# Learning an interface by substitution: a minibinder against a YdhG-like domain

The target is a YdhG-like domain-containing protein from Micrococcales, and the sequence shown may be one domain of it. The binder is a minibinder of 86 residues. Every structure and every outcome below is a computer prediction, not an assay result, so whether any of these designs really binds is unknown.

Target sequence: MAGGLSKGERDAVKQRAKELRAQEKAGKNREAGTKAVLEAIAALGDDDRALAEGLHDIVSDVAPHLVPKTYYGMPGYANSDGKIVVFLQPAGKFKTRYSTVGFEGTAQLDDGDMWPTAFALLKLTPATKKQLTELVRRAAPADADAAAS

Starting design: MSEEEREEEIAERVVELLERAVRGEAELDDILPVLSGMDSDELDRIGERVWERYVERGGPNPLLGFSILKKAVDIAQEEDEERRRR

This is the structural model for those sequences.
């Protein structure tokens, strides 16, 4: 039998302590993940690096709630559950003619009964940068995260 | 055996199976038992180590190899999530 605090008060204290521990862990994870992703980007050949840097800048701008996290050694960006939402599959490592921007099932790109989950990317031109920016914004909307908190 | 040595042994086993699977000499079901029982953090580390080694060795058909590896890891992570919900 607990003394001093009501059940509701004890639950609120436990919830706040849990939230504070999660915030500290999230900050350390973001710092470590950002370092890992930037190192992975730096190691890429010039063409792949330019694409990865561009994706990194786009995500940082329109989906800053995503946490950088390497994904099989590739640049990736994860949701609060640590699951990858979007990543760059560099052409050089896969020996393909193009890099791929991939969206996992956590990306909110659902559009009826059929929607794209990956795009070939050759270069970041003003047009493809605009397209990728809109895709990233749609895949990980900040409003959905704000409403959930 | 240290945790790092265990993870390296597992990664080497998975790389071997992955190379064989790409050649049609093994299947996804041969890889899954090697990953059985791991938590999501271990699976993230193992997956990354396996892929790094596969690329470094010039593993055949990297698109197929990656697809098989990713599927195996996804299945194992889903099994870990199911265990955590109990």
């Amino acid at each position: 039998m607990a003394g001093g605090l009501s059940k509701g008060e004890r639950d609120a204290v436990k919830q706040r302590a849990k939230e504070l521990r999660a915030q500290e862990k999230a900050g350390k994870n973001r710092e470590a993940g950002t370092k890992a992703v930037l190192e992975a980007i730096a190691a890429l050949g010039d063409d792949d690096r330019a694409l990865a840097e561009g994706l990194h800048d786009i995500v940082s701008d329109v989906a800053p709630h995503l946490v950088p996290k390497t994904y099989y050694g590739m640049p990736g960006y994860a949701n609060s559950d640590g699951k990858i939402v979007v990543f760059l599959q560099p052409a050089g490592k896969f020996k393909t003619r193009y890099s791929t921007v991939g969206f996992e099932g956590t990306a909110q790109l659902d559009d009826g009964d059929m929607w794209p989950t990956a795009f070939a990317l050759l270069k970041l031109t003003p047009a493809t940068k605009k397209q990728l920016t809109e895709l990233v914004r749609r895949a990980a909307p900040a409003d959905a995260d704000a409403a959930a908190s | 055996m240290s945790e790092e040595e265990r993870e390296e042994e597992i990664a080497e086993r998975v790389v071997e199976l992955l190379e064989r699977a790409v050649r049609g000499e093994a299947e996804l079901d041969d890889i899954l038992p090697v990953l059985s029982g791991m938590d999501s953090d271990e699976l993230d580390r193992i997956g990354e180590r396996v892929w790094e080694r596969y690329v470094e060795r010039g593993g055949p058909n990297p698109l197929l190899g990656f697809s098989i590896l990713k599927k195996a890891v996804d299945i194992a992570q889903e099994e870990d999530e199911e265990r955590r919900r109990r």

The site on the target centres on two aromatic residues, Y72 and F94, with Y71, G73 and M74 close by. Charged residues sit around them: K69, K83 and E104. The binder meets this surface with its helices 3 and 4. From helix 3, W51 covers the target's Y72 and F94, E48 lies against Y72 and G73, and D44 forms a salt bridge with K69. From helix 4, P62, L63, F66 and L69 supply nonpolar contacts, while K70 and E81 form salt bridges with E104 and K83.

Each candidate below changes the running best, and its substitutions are kept only if it ranks better.

## 1. E48M/K70Y

What happens when helix 3 carries E48M and helix 4 carries K70Y, removing a charge from each? The candidate ranks far worse, and the starting design remains the running best. Before, E48 touches the target's Y72 and G73, while K70 lies along Y71 and Y72 and pairs with E104. Afterwards the model finds no dependable placement for either new side chain. Tyrosine cannot replace lysine's positive charge opposite E104, which may contribute, but the two substitutions arrive together and the blame cannot be divided.

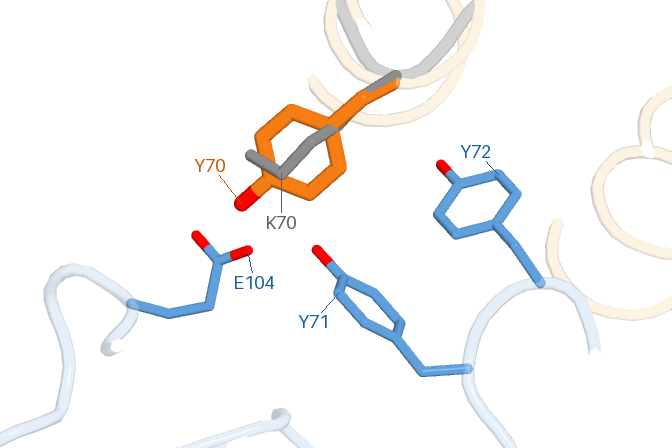
Close-up of K70Y laid onto the earlier design's pose, with the old side chain gray, the new one orange, and target residues Y71, Y72 and E104 blue. Only one of the repeated predictions is pictured each time, with dashes for its possible hydrogen bonds; a bond that most other predictions lack is treated as absent in the text.

## 2. L69E

Can L69, on helix 4 against the target's Y72, become a glutamate? L69E is predicted to be strongly deleterious, so leucine stays. The leucine's contact with Y72 is nonpolar, and with glutamate the model no longer settles on a reliable interface. A likely reason is that a negative charge is a poor substitute for a greasy side chain against an aromatic ring.

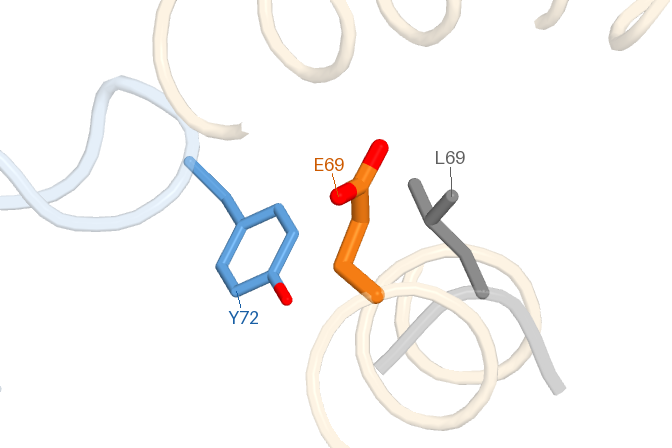
Close-up of L69E laid onto the earlier design's pose, with the target's Y72.

## 3. W51M

How does helix 3 fare if its large aromatic W51 is replaced by methionine? W51M ranks better and is carried forward. The tryptophan touches both Y72 and F94 of the target; the methionine keeps only Y72 in this model. A count of contacts therefore doesn't explain the gain. Methionine is still nonpolar but slimmer and more flexible, which may let it fit more easily against the ring.

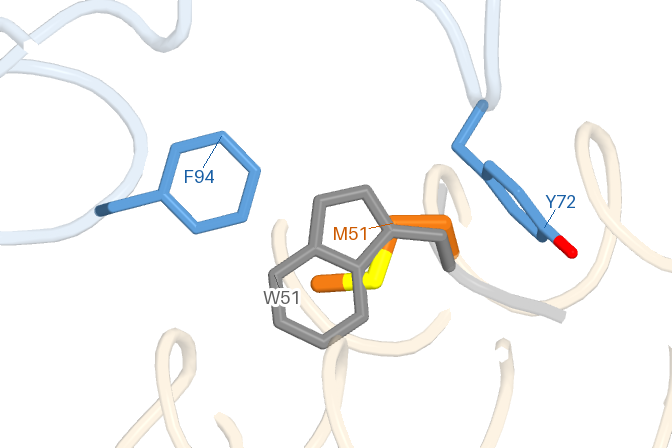
Close-up of W51M beside the target's Y72 and F94.

## 4. P62N

P62 sits near the start of helix 4, against the target's F94 and K95. What does asparagine do there? Predicted binding is far weaker with P62N, and the running best keeps its proline. Both contacts lose their definition, as the asparagine has no trustworthy position in the model. Proline is unusually rigid and asparagine is not, so the loss may reflect the shape of this segment as well as the side chain.

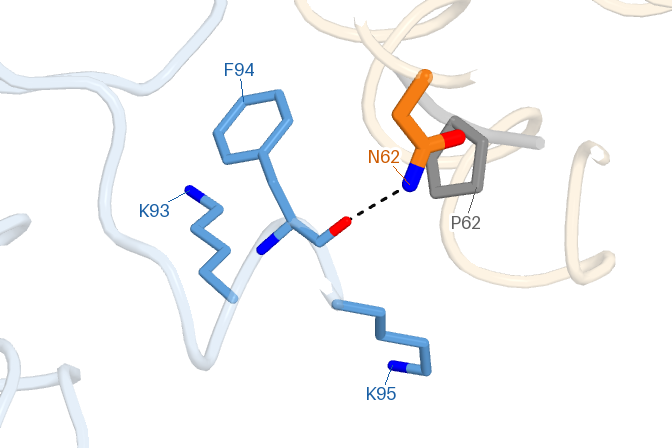
Close-up of P62N beside the target's K93, F94 and K95.

## 5. L63E

Next door, L63 touches the target's T96. Is a charged side chain tolerated here? It is more than tolerated: L63E is predicted to be beneficial and joins the running best. The contact with T96 survives the change. Threonine is polar, so a polar partner plausibly suits it at least as well as leucine, though no new hydrogen bond or salt bridge appears to account for the gain.

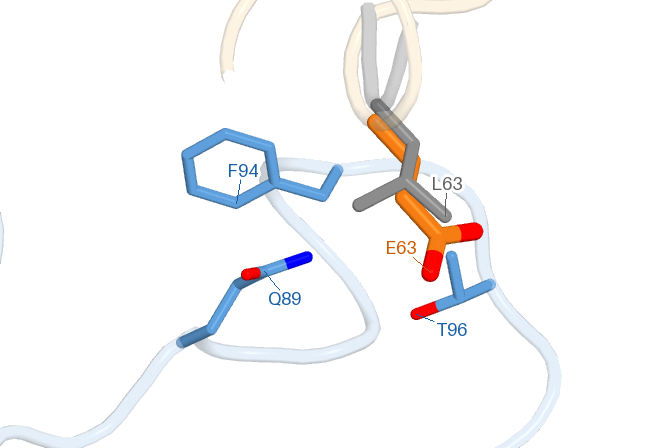
Close-up of L63E beside the target's Q89, F94 and T96.

## 6. E81Q

Far along helix 4, E81 forms a salt bridge with the target's K83. What is lost if glutamine removes the charge? Very little, it seems: E81Q is predicted to be neutral, and the running best retains glutamate. The salt bridge disappears and the glutamine makes no lasting contact of its own. The inference is that this charge pair adds little to the predicted binding.

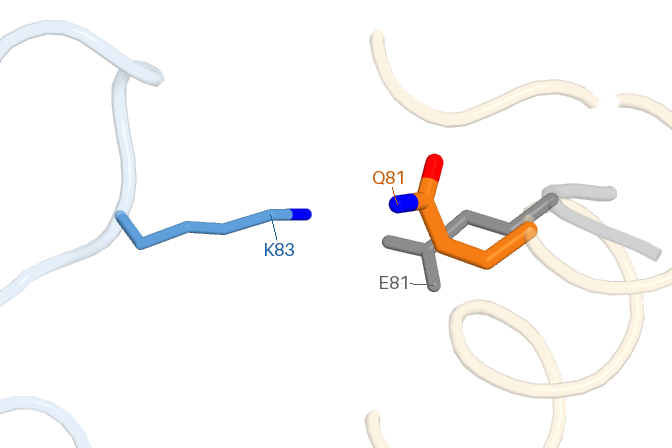
Close-up of E81Q beside the target's K83.

## 7. E48S

In the running best, E48 hydrogen-bonds to the target's T70 and lies against Y72 and G73. Would a small serine serve as well? E48S ranks worse and is dropped. Serine gains a hydrogen bond to the backbone of Y72 and still touches that residue, but it loses T70 and G73. Its short side chain probably cannot span the whole patch.

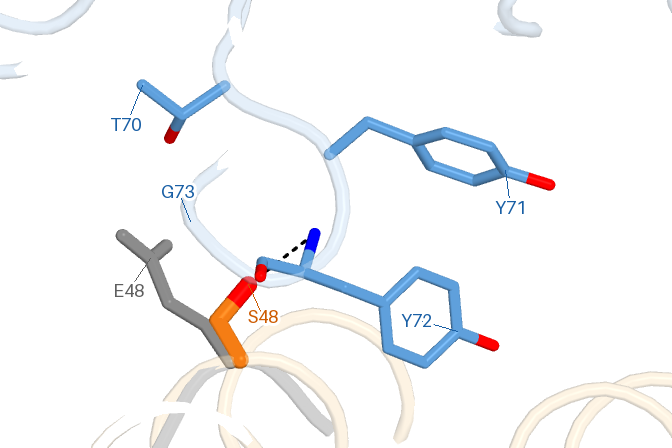
Close-up of E48S beside the target's T70, Y71, Y72 and G73.

## 8. L69F

If charge is unwelcome at position 69, what about a larger nonpolar group, phenylalanine? L69F ranks far worse, leaving L69 in place. The leucine's contact with the target's Y72 gives way to a model without a dependable pose. Since phenylalanine is nonpolar too, greasiness alone is evidently not enough; its extra bulk is a plausible problem.

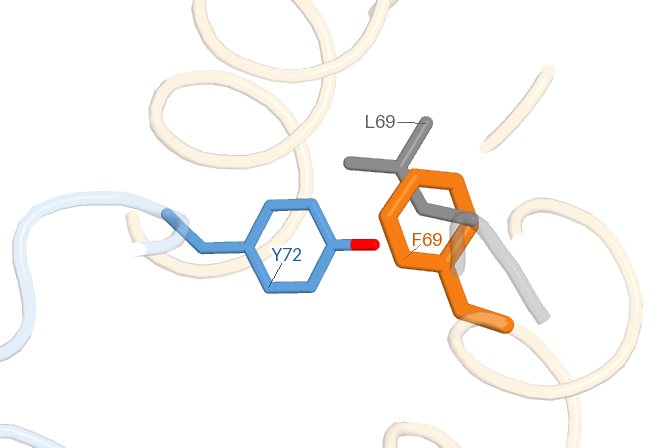
Close-up of L69F beside the target's Y72.

## 9. E48N

Position 48 again: what if the glutamate becomes asparagine, uncharged but still able to hydrogen-bond? Predicted binding is stronger, and E48N is carried forward. The hydrogen bond to the target's T70 is kept, and the side chain adds hydrogen bonds to the backbone of Y72 and G73. Nearby, the binder's D44 also comes to rest against K69. Asparagine's compact amide probably suits this polar patch, engaging several partners at once.

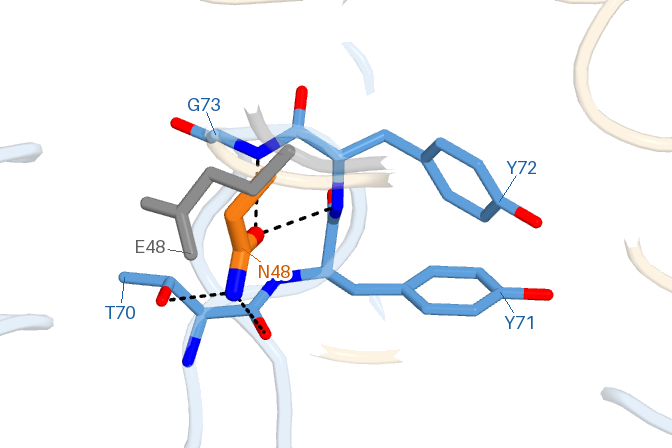
Close-up of E48N beside the target's T70, Y71, Y72 and G73.

## 10. G47W

G47, on helix 3, has no side chain and only grazes the target's Y72. Could tryptophan fill the space with a new aromatic contact? G47W is predicted to be severely deleterious, and glycine stays. Rather than gaining a contact, the model loses any firm placement. The simplest inference is size: there seems to be no room here for so large a group.

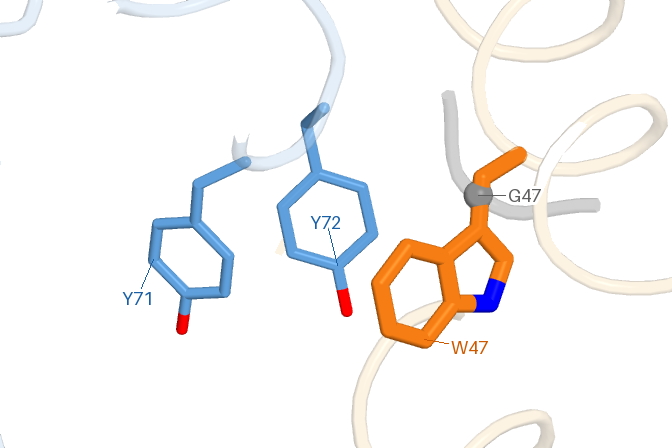
Close-up of G47W beside the target's Y71 and Y72.

## 11. L69F, on the newer background

The running best now carries N48. Does L69F behave differently in this setting? It still ranks worse, though by a smaller margin than before, and it is not kept. This time phenylalanine does settle against the target's Y72, as leucine does, but M51 loses its contact with F94. The larger ring may be disturbing its neighbours.

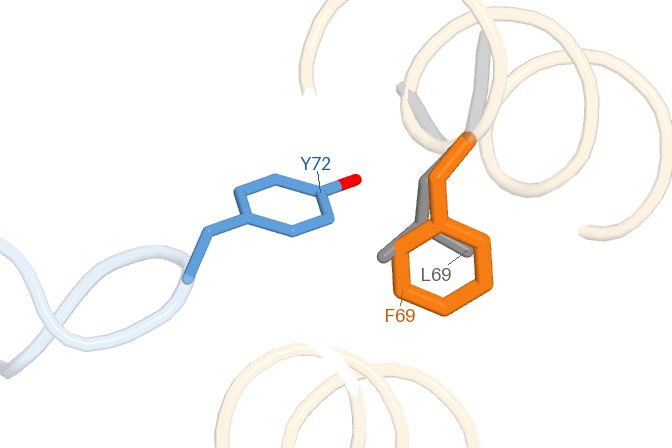
Close-up of L69F beside the target's Y72.

## 12. V55L

V55, on helix 3, touches the target's K93. Does a slightly longer nonpolar side chain do more? V55L is predicted to be neutral, so valine remains. Leucine keeps K93 and adds F94, but elsewhere P62 loses K95 and F66 loses Q89. The gain and the losses may simply offset one another.

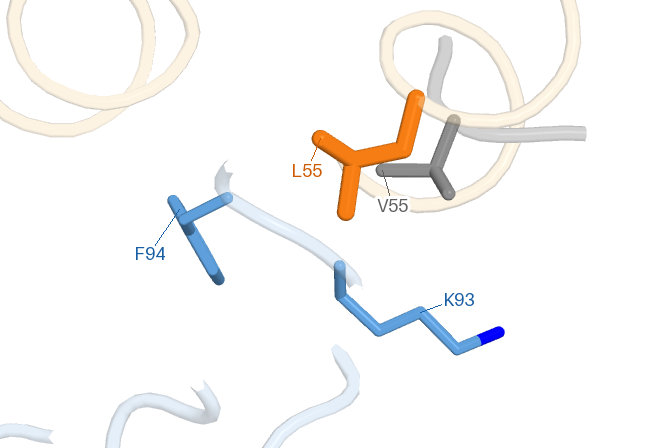
Close-up of V55L beside the target's K93 and F94.

## 13. E63Y

Glutamate at 63 touches the target's T96. What does a tyrosine bring? E63Y ranks far worse, and E63 is retained. Yet tyrosine keeps T96 and adds Q89, so the listed contacts do not explain the result. Tyrosine is bulkier and lacks the charge; either could matter.

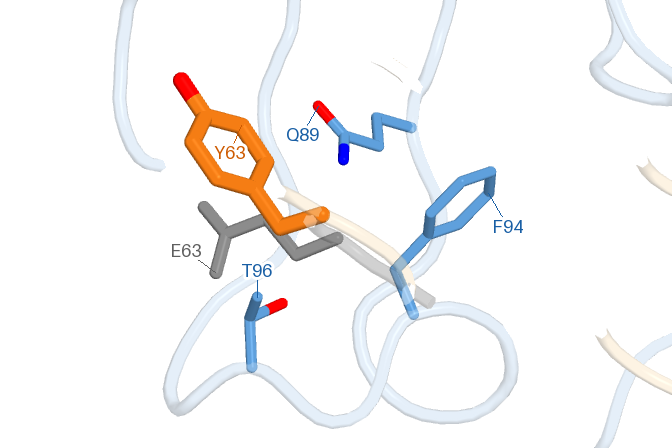
Close-up of E63Y beside the target's Q89, F94 and T96.

## 14. P62M

Asparagine is polar, so does a nonpolar replacement rescue position 62? It does not: P62M is predicted to be strongly deleterious, and proline stays. Methionine holds on to the target's F94 but gives up K95. That one lost contact looks small beside the drop, which again suggests that proline's rigidity matters.

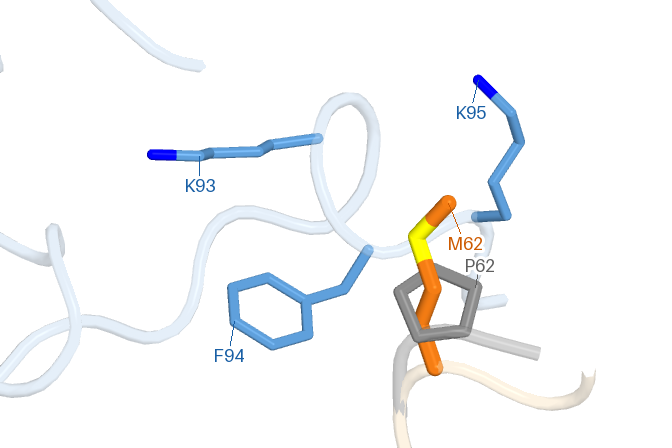
Close-up of P62M beside the target's K93, F94 and K95.

## 15. E52N/R53L

Two neighbours on helix 3 change together, E52N and R53L. How does the pair do? It ranks better, and both substitutions are carried forward. E52 merely brushes the target's G73, whereas N52 hydrogen-bonds to K93. Position 53 has no lasting contact before or after, and D44 no longer rests against K69. The new hydrogen bond is a reasonable explanation, but no candidate separates the two changes.

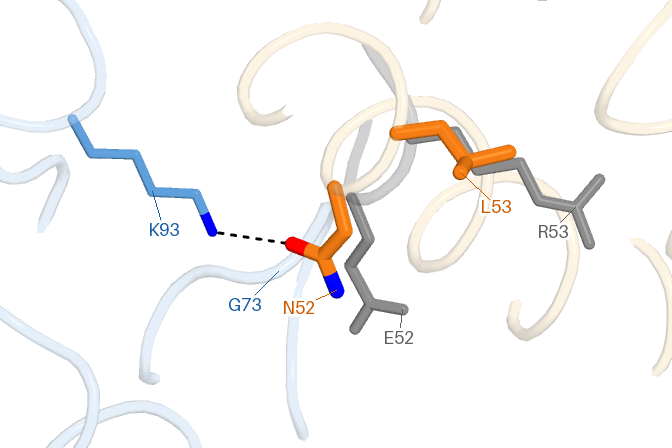
Close-up of E52N/R53L beside the target's G73 and K93.

## 16. P62Q/L69Y

What if helix 4 takes P62Q and L69Y at once? The candidate ranks far worse, and neither is kept. Proline's contacts with the target's F94 and K95, and leucine's with Y72, are replaced by a model with no reliable placement. Both changes swap a nonpolar residue for a more polar one, but their shares cannot be separated.

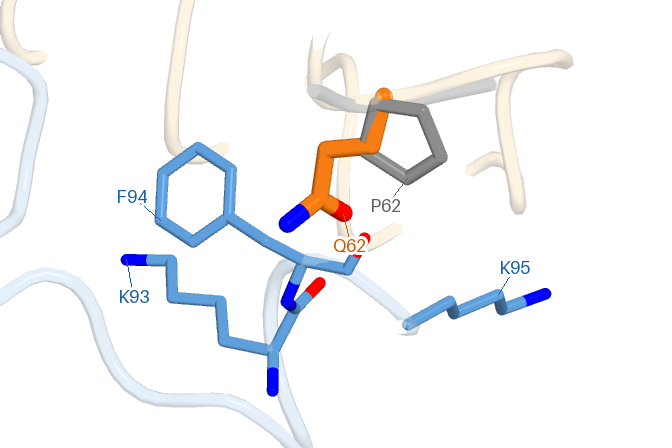
Close-up of P62Q laid onto the earlier design's pose, with the target's K93, F94 and K95.

## 17. N48H

Can histidine, also polar but larger and with a ring, stand in for N48? Predicted binding is far weaker, and asparagine stays. Histidine still touches the target's Y72 and G73, but the hydrogen bonds to T70 and to the backbone of Y72 and G73 are gone. Its bulkier ring probably fails to reproduce asparagine's bonding.

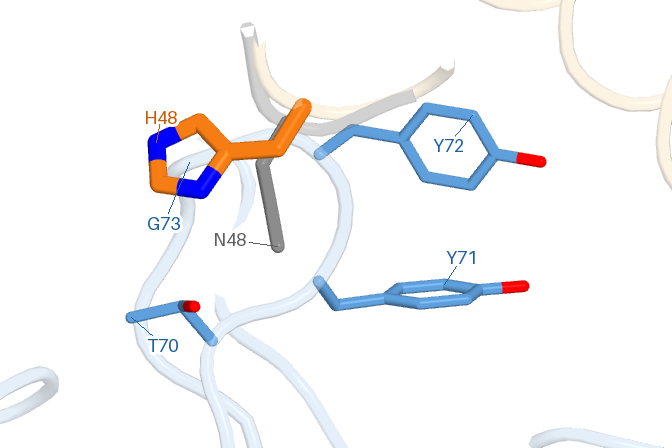
Close-up of N48H beside the target's T70, Y71, Y72 and G73.

## The design that results

The overall best is the starting design plus E48N, W51M, E52N, R53L and L63E. It ranks far better than the start, and its interface is predicted with confidence.

Final design: MSEEEREEEIAERVVELLERAVRGEAELDDILPVLSGMDSDELDRIGNRVMNLYVERGGPNPELGFSILKKAVDIAQEEDEERRRR

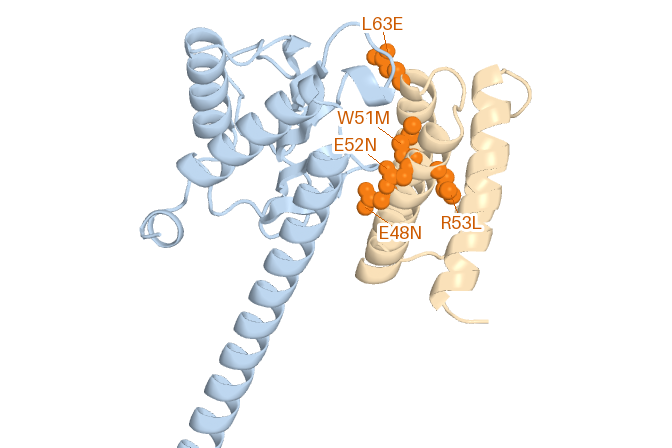
The whole final complex, target pale blue and binder pale orange, with the side chains that differ from the start as orange spheres.

## What this target wants from a binder

The predictions favor a nonpolar core over the target's Y72 and F94, built from side chains of the right size rather than the largest available. On helix 3, methionine at 51 is preferred to tryptophan. On helix 4, leucine at 69 outranks phenylalanine on two backgrounds and glutamate on one. F66 touches Y72, M74 and F94 in the final model, but no substitution tests it.

Around that core, the predictions favor compact polar groups. Position 48 does best with asparagine, which reaches T70 and the backbone of Y72 and G73; glutamate, serine and histidine all rank lower. Asparagine at 52 may help through K93, though it was only tried alongside R53L. At 63, glutamate beside T96 outranks both leucine and tyrosine.

Some positions call for restraint. Proline at 62 is best left alone, since asparagine and methionine each cost a great deal, and glycine at 47 should not give way to tryptophan. Others are forgiving: valine or leucine serves at 55, and losing the charge at 81 changes little. K70 remains an open question, because its only substitution came paired with another.

What to avoid, then, is added bulk at 47 and 69, charge against Y72 at position 69, and the assumption that more contacts mean a better design: E63Y gains one and ranks far worse, while W51M loses one and ranks better.